Substitutions in a minibinder against nucleoid-associated protein GWN91_02670

The target is the bacterial nucleoid-associated protein GWN91_02670.

Target sequence: MFEKLKFLKDLKSQAGQLKEILANEEVEGLAAMGKVKVLMDGNQKVLEVNIDPELVSQRESLQMALAEAFNDAVEKVHNLMAEKLKEYGVPGGMDLPGM

Starting binder sequence: SEEEEAIAAVVEEFDDLEELRSILIILEYIAEKAGDEEFLEEVRKVLSIVRAAMNGGASEEEKRRVLNEAKEKLKKLFKIALKLFSQ

Predicted complex (target, then binder):
Amino acid sequence: MFEKLKFLKDLKSQAGQLKEILANEEVEGLAAMGKVKVLMDGNQKVLEVNIDPELVSQRESLQMALAEAFNDAVEKVHNLMAEKLKEYGVPGGMDLPGM
Amino acid sequence: SEEEEAIAAVVEEFDDLEELRSILIILEYIAEKAGDEEFLEEVRKVLSIVRAAMNGGASEEEKRRVLNEAKEKLKKLFKIALKLFSQ
Repeated sequence: MFEKLKFLKDLKSQAGQLKEILANEEVEGLAAMGKVKVLMDGNQKVLEVNIDPELVSQRESLQMALAEAFNDAVEKVHNLMAEKLKEYGVPGGMDLPGM
Repeated sequence: SEEEEAIAAVVEEFDDLEELRSILIILEYIAEKAGDEEFLEEVRKVLSIVRAAMNGGASEEEKRRVLNEAKEKLKKLFKIALKLFSQ
């Protein structure tokens, strides 16, 4: 019981630490040659959306560029998550074979 | 059982999708290192559900439903992780 509970609580603590590491990272999704930018943190929280005024009057182009920029940001967040976990291994002192 | 009680107690501490996503990423890493292909597939299924809810467009009600669903699935994943830990 104690060892199993400690293991699970350590995993919970490590999840919190990873979340905090990711909160301090940012990625930028881009579309329309940089005229649409979506800024996200490593937990996929949208921090800012920037649209070049030139696109505001072009509804369909803006809609497509927003979708593209958002998807680009999400892909970069997923890559960032994988990189941070690989870089740090399992956060905390978990002792697993080959780790 | 005592194991099931420990699992339930820790799972109840997860209150948002961001933390659930983080634990699932950690479990994915553990499954990869252990070479446990079935565990890896199970983790990735739950991770996919959580990520879809977080990609935007989901209502707060849908996010809460996914949170509860993912927490129930996490209980099974923790049971598998405990077996790997115990050998």

Every complex described here is a computed model, and every binding outcome is a prediction rather than a measurement.

The first round puts leucine in place of the binder's Ile23 and lysine in place of its Phe85. The variant is predicted to bind better than the starting design and becomes the reference, the best design so far, on which new substitutions are made. Leu23, in helix 2, still packs against target Leu11 and Ala15, and Lys85, in helix 4, still meets target Phe7. Binder Glu19 and Ile26 gain packing nearby, perhaps reflecting a closer fit of helix 2, though neither substitution can be credited alone.

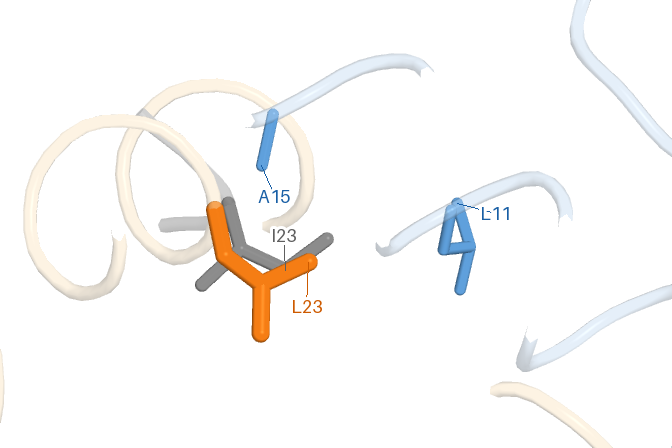
Leucine in place of Ile23 beside target Leu11 and Ala15, with the old side chain gray, the new one orange and target residues blue. Here and below, any dashes link polar atoms that lie close in one sampled model; the discussion ignores those that don't recur across predictions.

Next come arginine in place of Glu13 and aspartate in place of Glu19. Predicted binding falls sharply, and the reference stands. The two glutamates form salt bridges with target Lys9 and Lys12, respectively. Arg13 makes only a backbone hydrogen bond with Lys12, while the shorter Asp19 pairs with target Lys19 and gives up its packing. This lysine-rich helix probably suits acidic partners with enough reach.

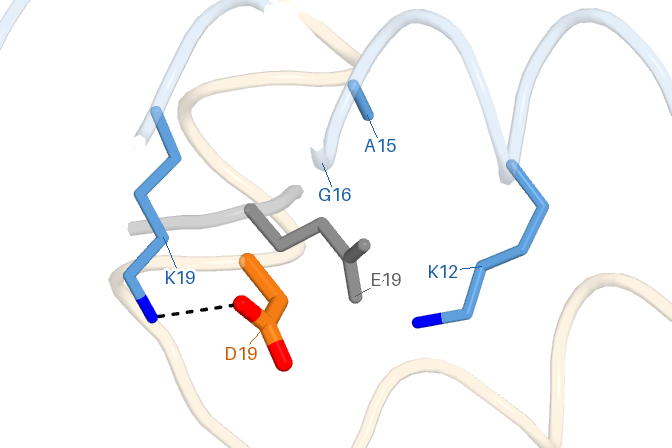
Aspartate in place of Glu19, with target Lys12, Ala15, Gly16 and Lys19.

Valine in place of Ile30, with isoleucine in place of both Arg51 and Lys85, likely means worse binding, so none is kept. Val30 retains target Leu96, and Ile85 adds target Pro97 to its Phe7 contact. In helix 3, however, Ile51 hardly reaches target His78, against which the arginine rests, making it a plausible source of the loss.

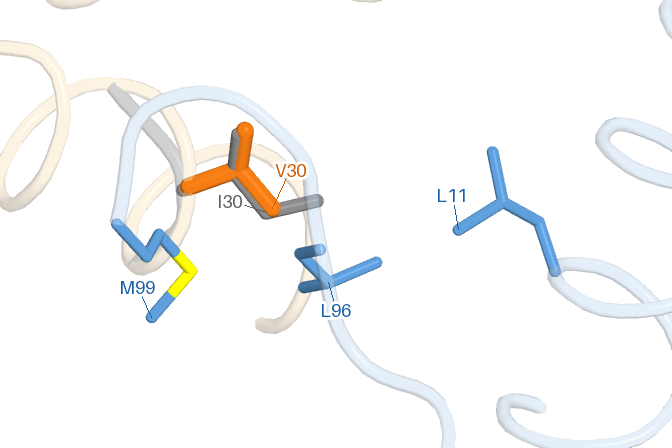
Valine in place of Ile30, with target Leu11, Leu96 and Met99.

With tryptophan in place of Glu2 and tyrosine in place of Glu3, the variant is a worse predicted binder than the reference and is dropped. Both rings, at the start of helix 1, lie against target Met1. They apparently fail to repay the loss of Glu3's salt bridge with target Lys4.

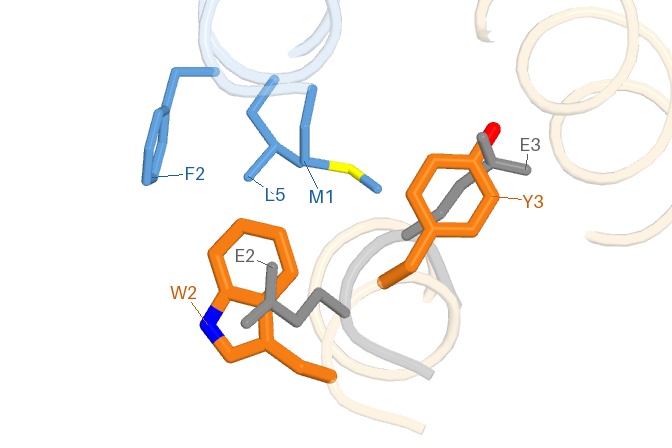
Tryptophan and tyrosine in place of Glu2 and Glu3, with target Met1, Phe2 and Leu5 and the old binder laid onto the new pose.

Leucine in place of Arg51 is tried alone. Modelled binding goes down, and arginine stays. Leucine only grazes target Gln44 and His78, where arginine packs against the histidine. This isolated change suggests that a short, branched hydrocarbon cannot stand in for arginine's long chain and flat, charged tip.

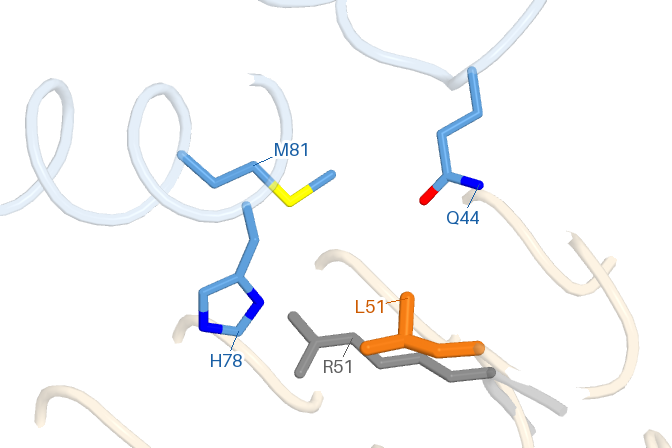
Leucine in place of Arg51, with target Gln44, His78 and Met81.

The short version for methionine in place of Ala6 is likely no change, and the reference is retained. Alanine touches target Leu5, and methionine adds Met1 and Lys4. Its helix 1 neighbors Glu3 and Ile7 lose packing, however, so the extra bulk may simply redistribute contact.

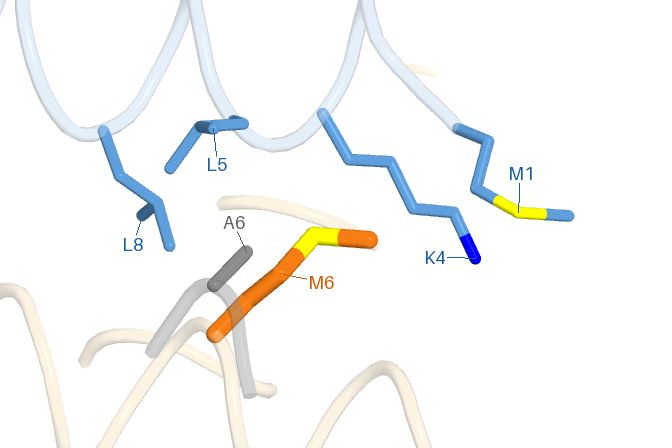
Methionine in place of Ala6, with target Met1, Lys4, Leu5 and Leu8.

Alanine in place of Ser22 gives a variant predicted to bind about as well as the reference, and it is not adopted. Either side chain fits against target Ala15 and Leu18, so the serine hydroxyl seems dispensable on this nonpolar patch.

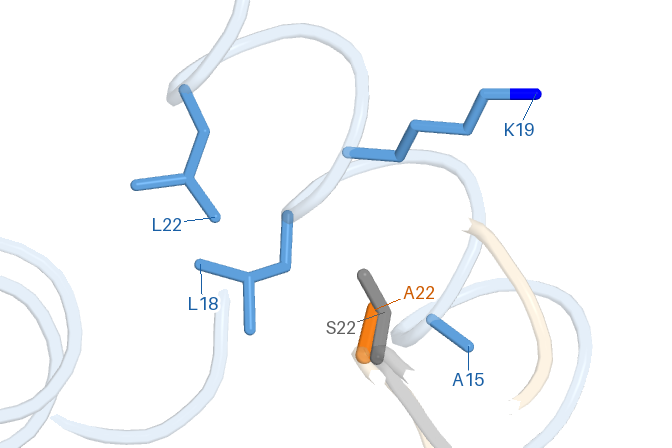
Alanine in place of Ser22, with target Ala15, Leu18, Lys19 and Leu22.

The next round puts lysine in place of Asp16, in the loop before helix 2, and asparagine in place of Glu19. Computed binding drops, and both are discarded. Lys16 has no lasting target contact, whereas aspartate pairs with target Lys19. Asn19 trades packing and the salt bridge to target Lys12 for a hydrogen bond to Lys19. Removing negative charge opposite these lysines again appears costly.

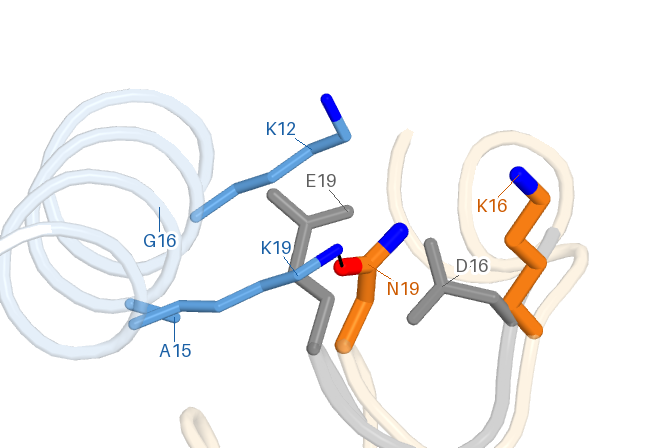
Asparagine and lysine in place of Glu19 and Asp16, with target Lys12, Ala15, Gly16 and Lys19.

For valine in place of Ile25, better binding is likely, and this variant becomes the reference. Isoleucine packs on target Met81 and Leu85, while valine in this model keeps only Met81. The contacts do not explain the gain, although one carbon less may let helix 2 sit more comfortably.

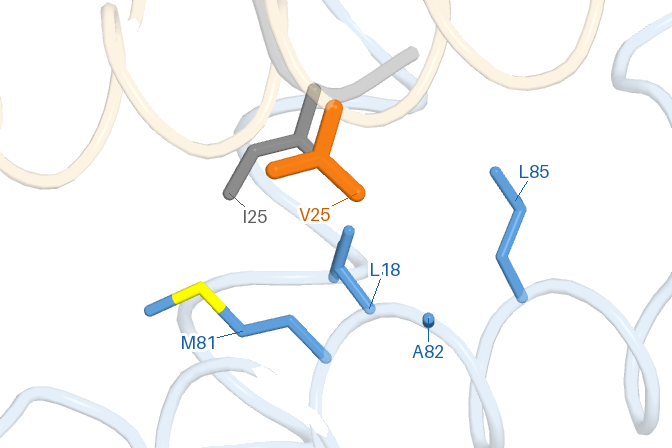
Valine in place of Ile25, with target Leu18, Met81, Ala82 and Leu85.

Leucine in place of Ile7, phenylalanine in place of Tyr29 and tryptophan in place of Phe78 make a worse predicted binder, so the reference holds. Leu7 keeps target Leu8, and Phe29 keeps target Leu85 and Val90. Trp78, in helix 4, leaves target Leu8 and Leu11 for Phe7, Leu96 and Pro97. The larger ring may not fit against the leucine pair, though the round does not isolate it.

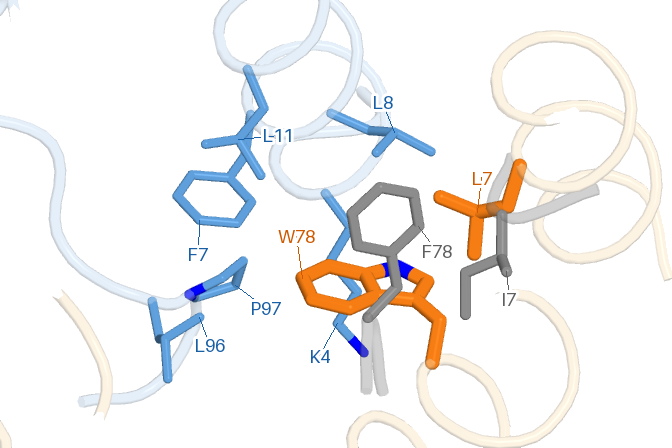
Tryptophan and leucine in place of Phe78 and Ile7, with target Lys4, Phe7, Leu8, Leu11, Leu96 and Pro97.

Another round combines lysine in place of both Glu2 and Leu82 with leucine in place of Ile7. Predicted binding declines, and the set is rejected. Lys2 loses target Met1, while Leu7 broadens its packing. Lys82 keeps target Lys4 but loses Phe7 and Leu8, and the binder's salt bridges to Lys4 and Lys9 disappear. Positive charge probably sits poorly on a hydrophobic patch flanked by lysines.

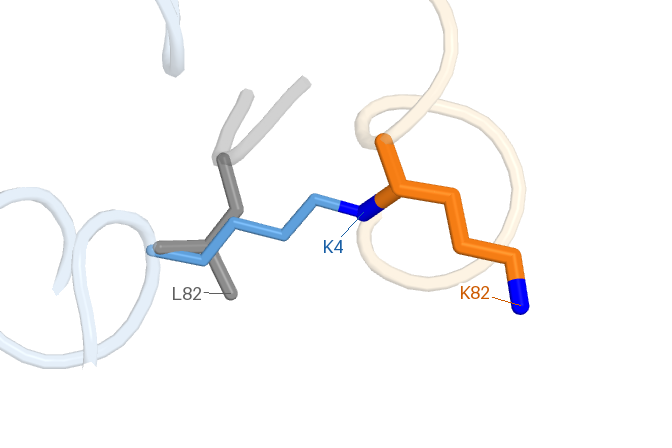
Lysine in place of Leu82, with target Lys4 and the old binder laid onto the new pose.

Isoleucine in place of Ser22 and methionine in place of Lys33 likely leave binding unchanged, and neither is carried forward. Ile22 adds target Lys19 and Leu22 to the serine's contacts, and Met33 reaches target Leu96 and Met99, where lysine has no steady partner. Binder Phe78 loses target Leu11, which may offset these gains. More contact need not improve a design.

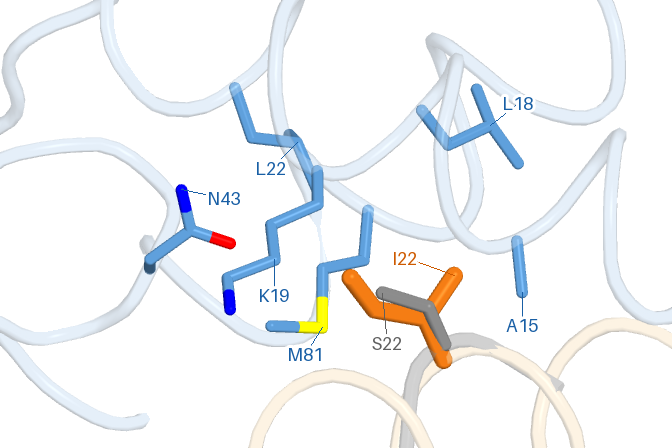
Isoleucine in place of Ser22, with target Ala15, Leu18, Lys19, Leu22, Asn43 and Met81.

With serine in place of both Tyr29 and Asn55, predicted binding matches that of the reference, which remains. Ser29 keeps target Leu85 but loses Val90, and Ser55, in the loop after helix 3, gives up the hydrogen bond to target Gln44. Neither lost contact appears essential.

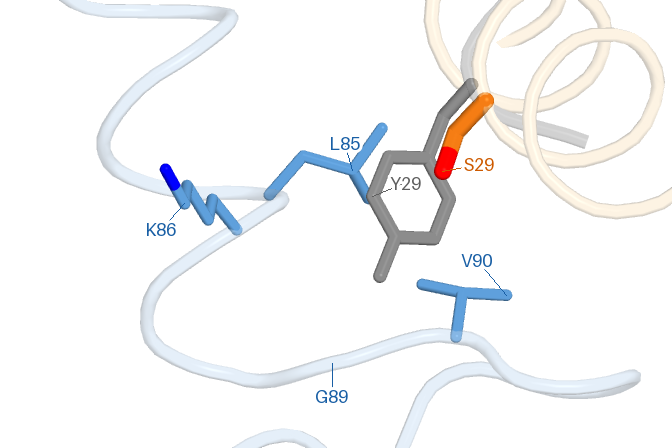
Serine in place of Tyr29, with target Leu85, Lys86, Gly89 and Val90.

Helix 2 now receives threonine in place of Arg21, methionine in place of Ile26 and leucine in place of Ala34. Modelled binding goes up, and all three enter the reference. Thr21 keeps target Met81 but drops the hydrogen bonds to Asn43 and Gln44. Met26 keeps target Gln14 and Ala15 and exchanges Leu18, Leu85 and Pro91 for Leu11, while Leu34 just brushes target Leu96 and Pro97. Flexible methionine may fit the target helix better, but the contacts single out no cause.

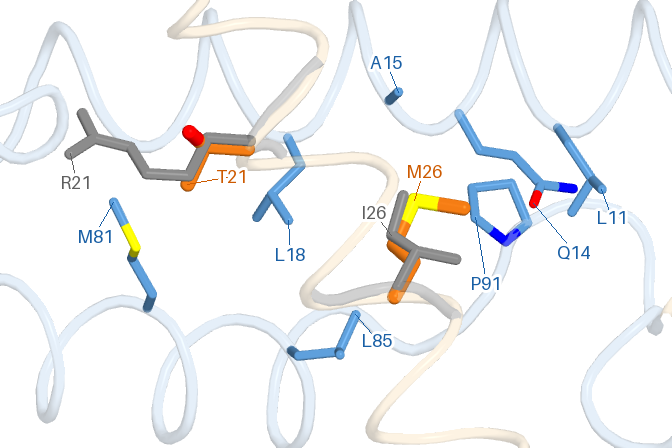
Methionine and threonine in place of Ile26 and Arg21, with target Leu11, Gln14, Ala15, Leu18, Met81, Leu85 and Pro91.

In short, valine in place of Leu27 likely binds much worse, so leucine stays. Leucine only skims target Leu11, and valine makes no steady contact, too small a difference to explain the drop. Binder Glu3, Ala6 and Glu13 also lose target contacts, suggesting that Leu27 supports the arrangement of the binder's helices.

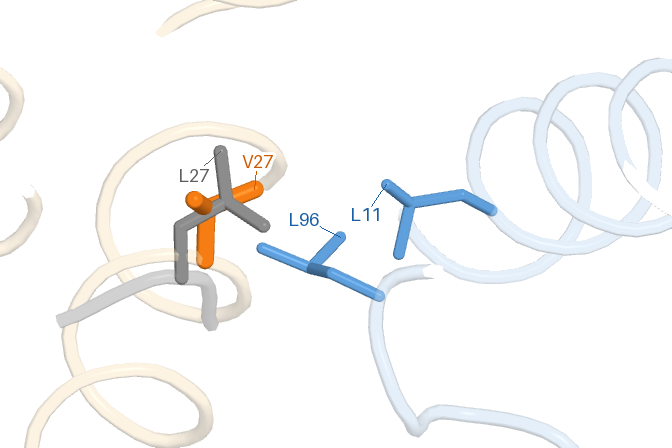
Valine in place of Leu27, with target Leu11 and Leu96.

Aspartate in place of Phe14 and phenylalanine in place of Val25 yield a far worse predicted binder, which is set aside. The binder shifts on the target. Asp14, in the first loop, loses the ring's packing on target Lys12. Phe25 lies against target Asn43 and Gln44, whereas valine in the current reference meets Met81 and Leu85. Crowding at position 25 would fit the earlier preference for valine, though either substitution could be responsible.

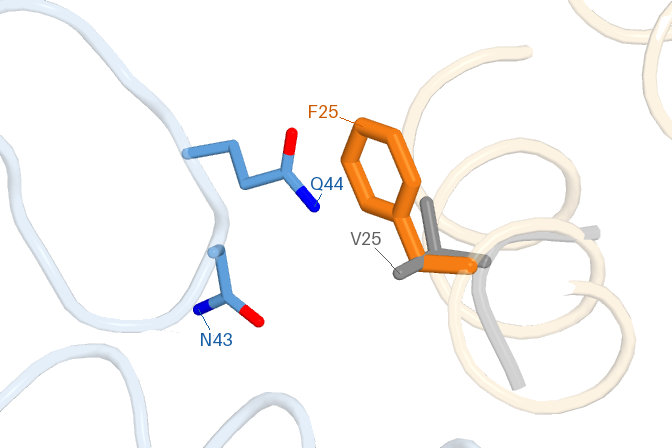
Phenylalanine in place of Val25, with target Asn43 and Gln44 and the old binder laid onto the new pose.

The following round puts aspartate in place of Glu18, tyrosine in place of Glu19 and phenylalanine in place of Leu23. Computed binding falls steeply, and the reference is unchanged. Asp18 pairs with target Lys19, but binder Asp16 loses that partner. Tyr19 replaces the salt bridge to target Lys12 with backbone hydrogen bonds, and Phe23 adds packing on Lys12. The pose shifts, perhaps because two rings crowd the surface around target Ala15.

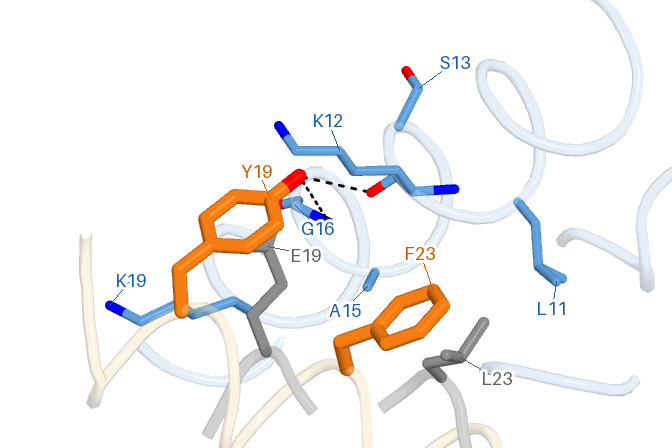
Tyrosine and phenylalanine in place of Glu19 and Leu23, with target Leu11, Lys12, Ser13, Ala15, Gly16 and Lys19.

For alanine in place of Val25, arginine in place of Lys33 and glutamine in place of Arg51, the likely result is worse binding, and none is retained. Ala25 keeps target Met81 but loses Leu85, and position 33 stays without a steady partner. Gln51 packs on target His78 without the hydrogen bond arginine makes in this reference. Either loss could account for the decline.

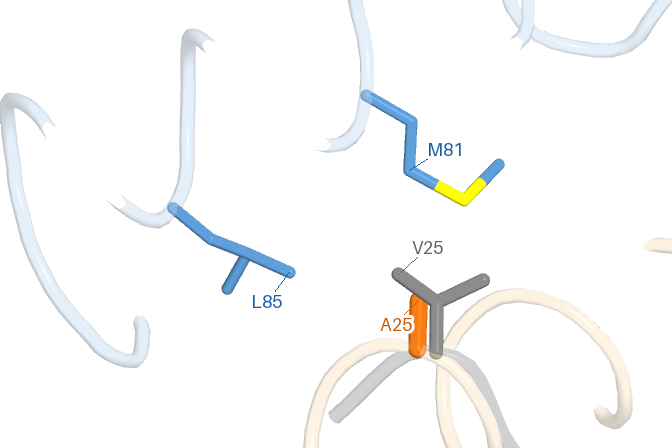
Alanine in place of Val25, with target Met81 and Leu85.

With tryptophan in place of Val10, threonine in place of Glu18 and serine in place of Arg51, the variant is predicted to bind far worse than the reference and is dropped. Thr18 preserves packing on target Lys19 and Asn43, but Ser51 loses target His78. Trp10 spreads from target Leu8 onto Leu11 and Lys12, while binder Ala6, Ile7 and Glu13 lose contacts, as if the ring props helix 1 away.

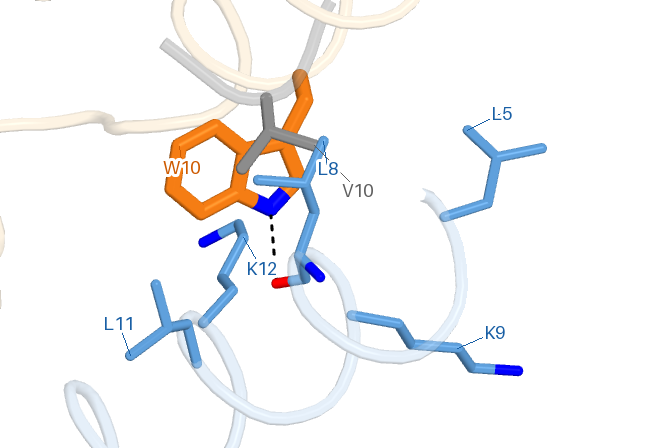
Tryptophan in place of Val10, with target Leu5, Leu8, Lys9, Leu11 and Lys12.

The best design overall carries Thr21, Leu23, Val25, Met26, Leu34 and Lys85. It is predicted to bind far better than the starting design, with a confidently modelled interface.

Final binder sequence: SEEEEAIAAVVEEFDDLEELTSLLVMLEYIAEKLGDEEFLEEVRKVLSIVRAAMNGGASEEEKRRVLNEAKEKLKKLFKIALKLKSQ

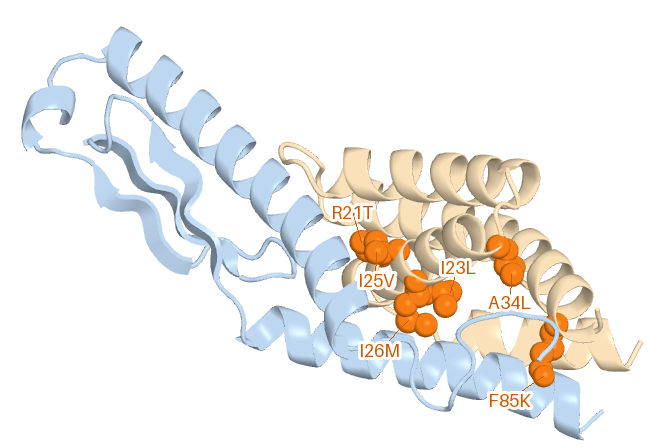
The whole final complex, with the target pale blue, the binder pale orange and side chains that differ from the start as orange spheres.

For this target, the predictions favor closely fitted hydrophobic side chains along its first helix. Binder Ile7, Val10, Phe78 and Leu82 surround target Leu8, while binder Leu23 and Met26 cover target Leu11 and Ala15. Opposite target Met81 and Leu85, valine fares best of the residues tried at binder position 25. The models also favor acidic partners for the target's lysines, with binder Glu3, Glu13, Glu19 and Asp16 facing Lys4, Lys9, Lys12 and Lys19, respectively. Binder Arg51 is worth keeping against target His78, as is Leu27 despite its minimal contact. Binder positions 6, 22, 29 and 55 appear tolerant.

The predictions argue against removing those paired acids, shortening Arg51 or Leu27, placing a charge at binder position 82, and introducing bulky rings at positions 10, 19, 23, 25 or 78. Apart from those on Arg51 and Leu27, these cautions come from combined substitutions, so they are less certain for any one position.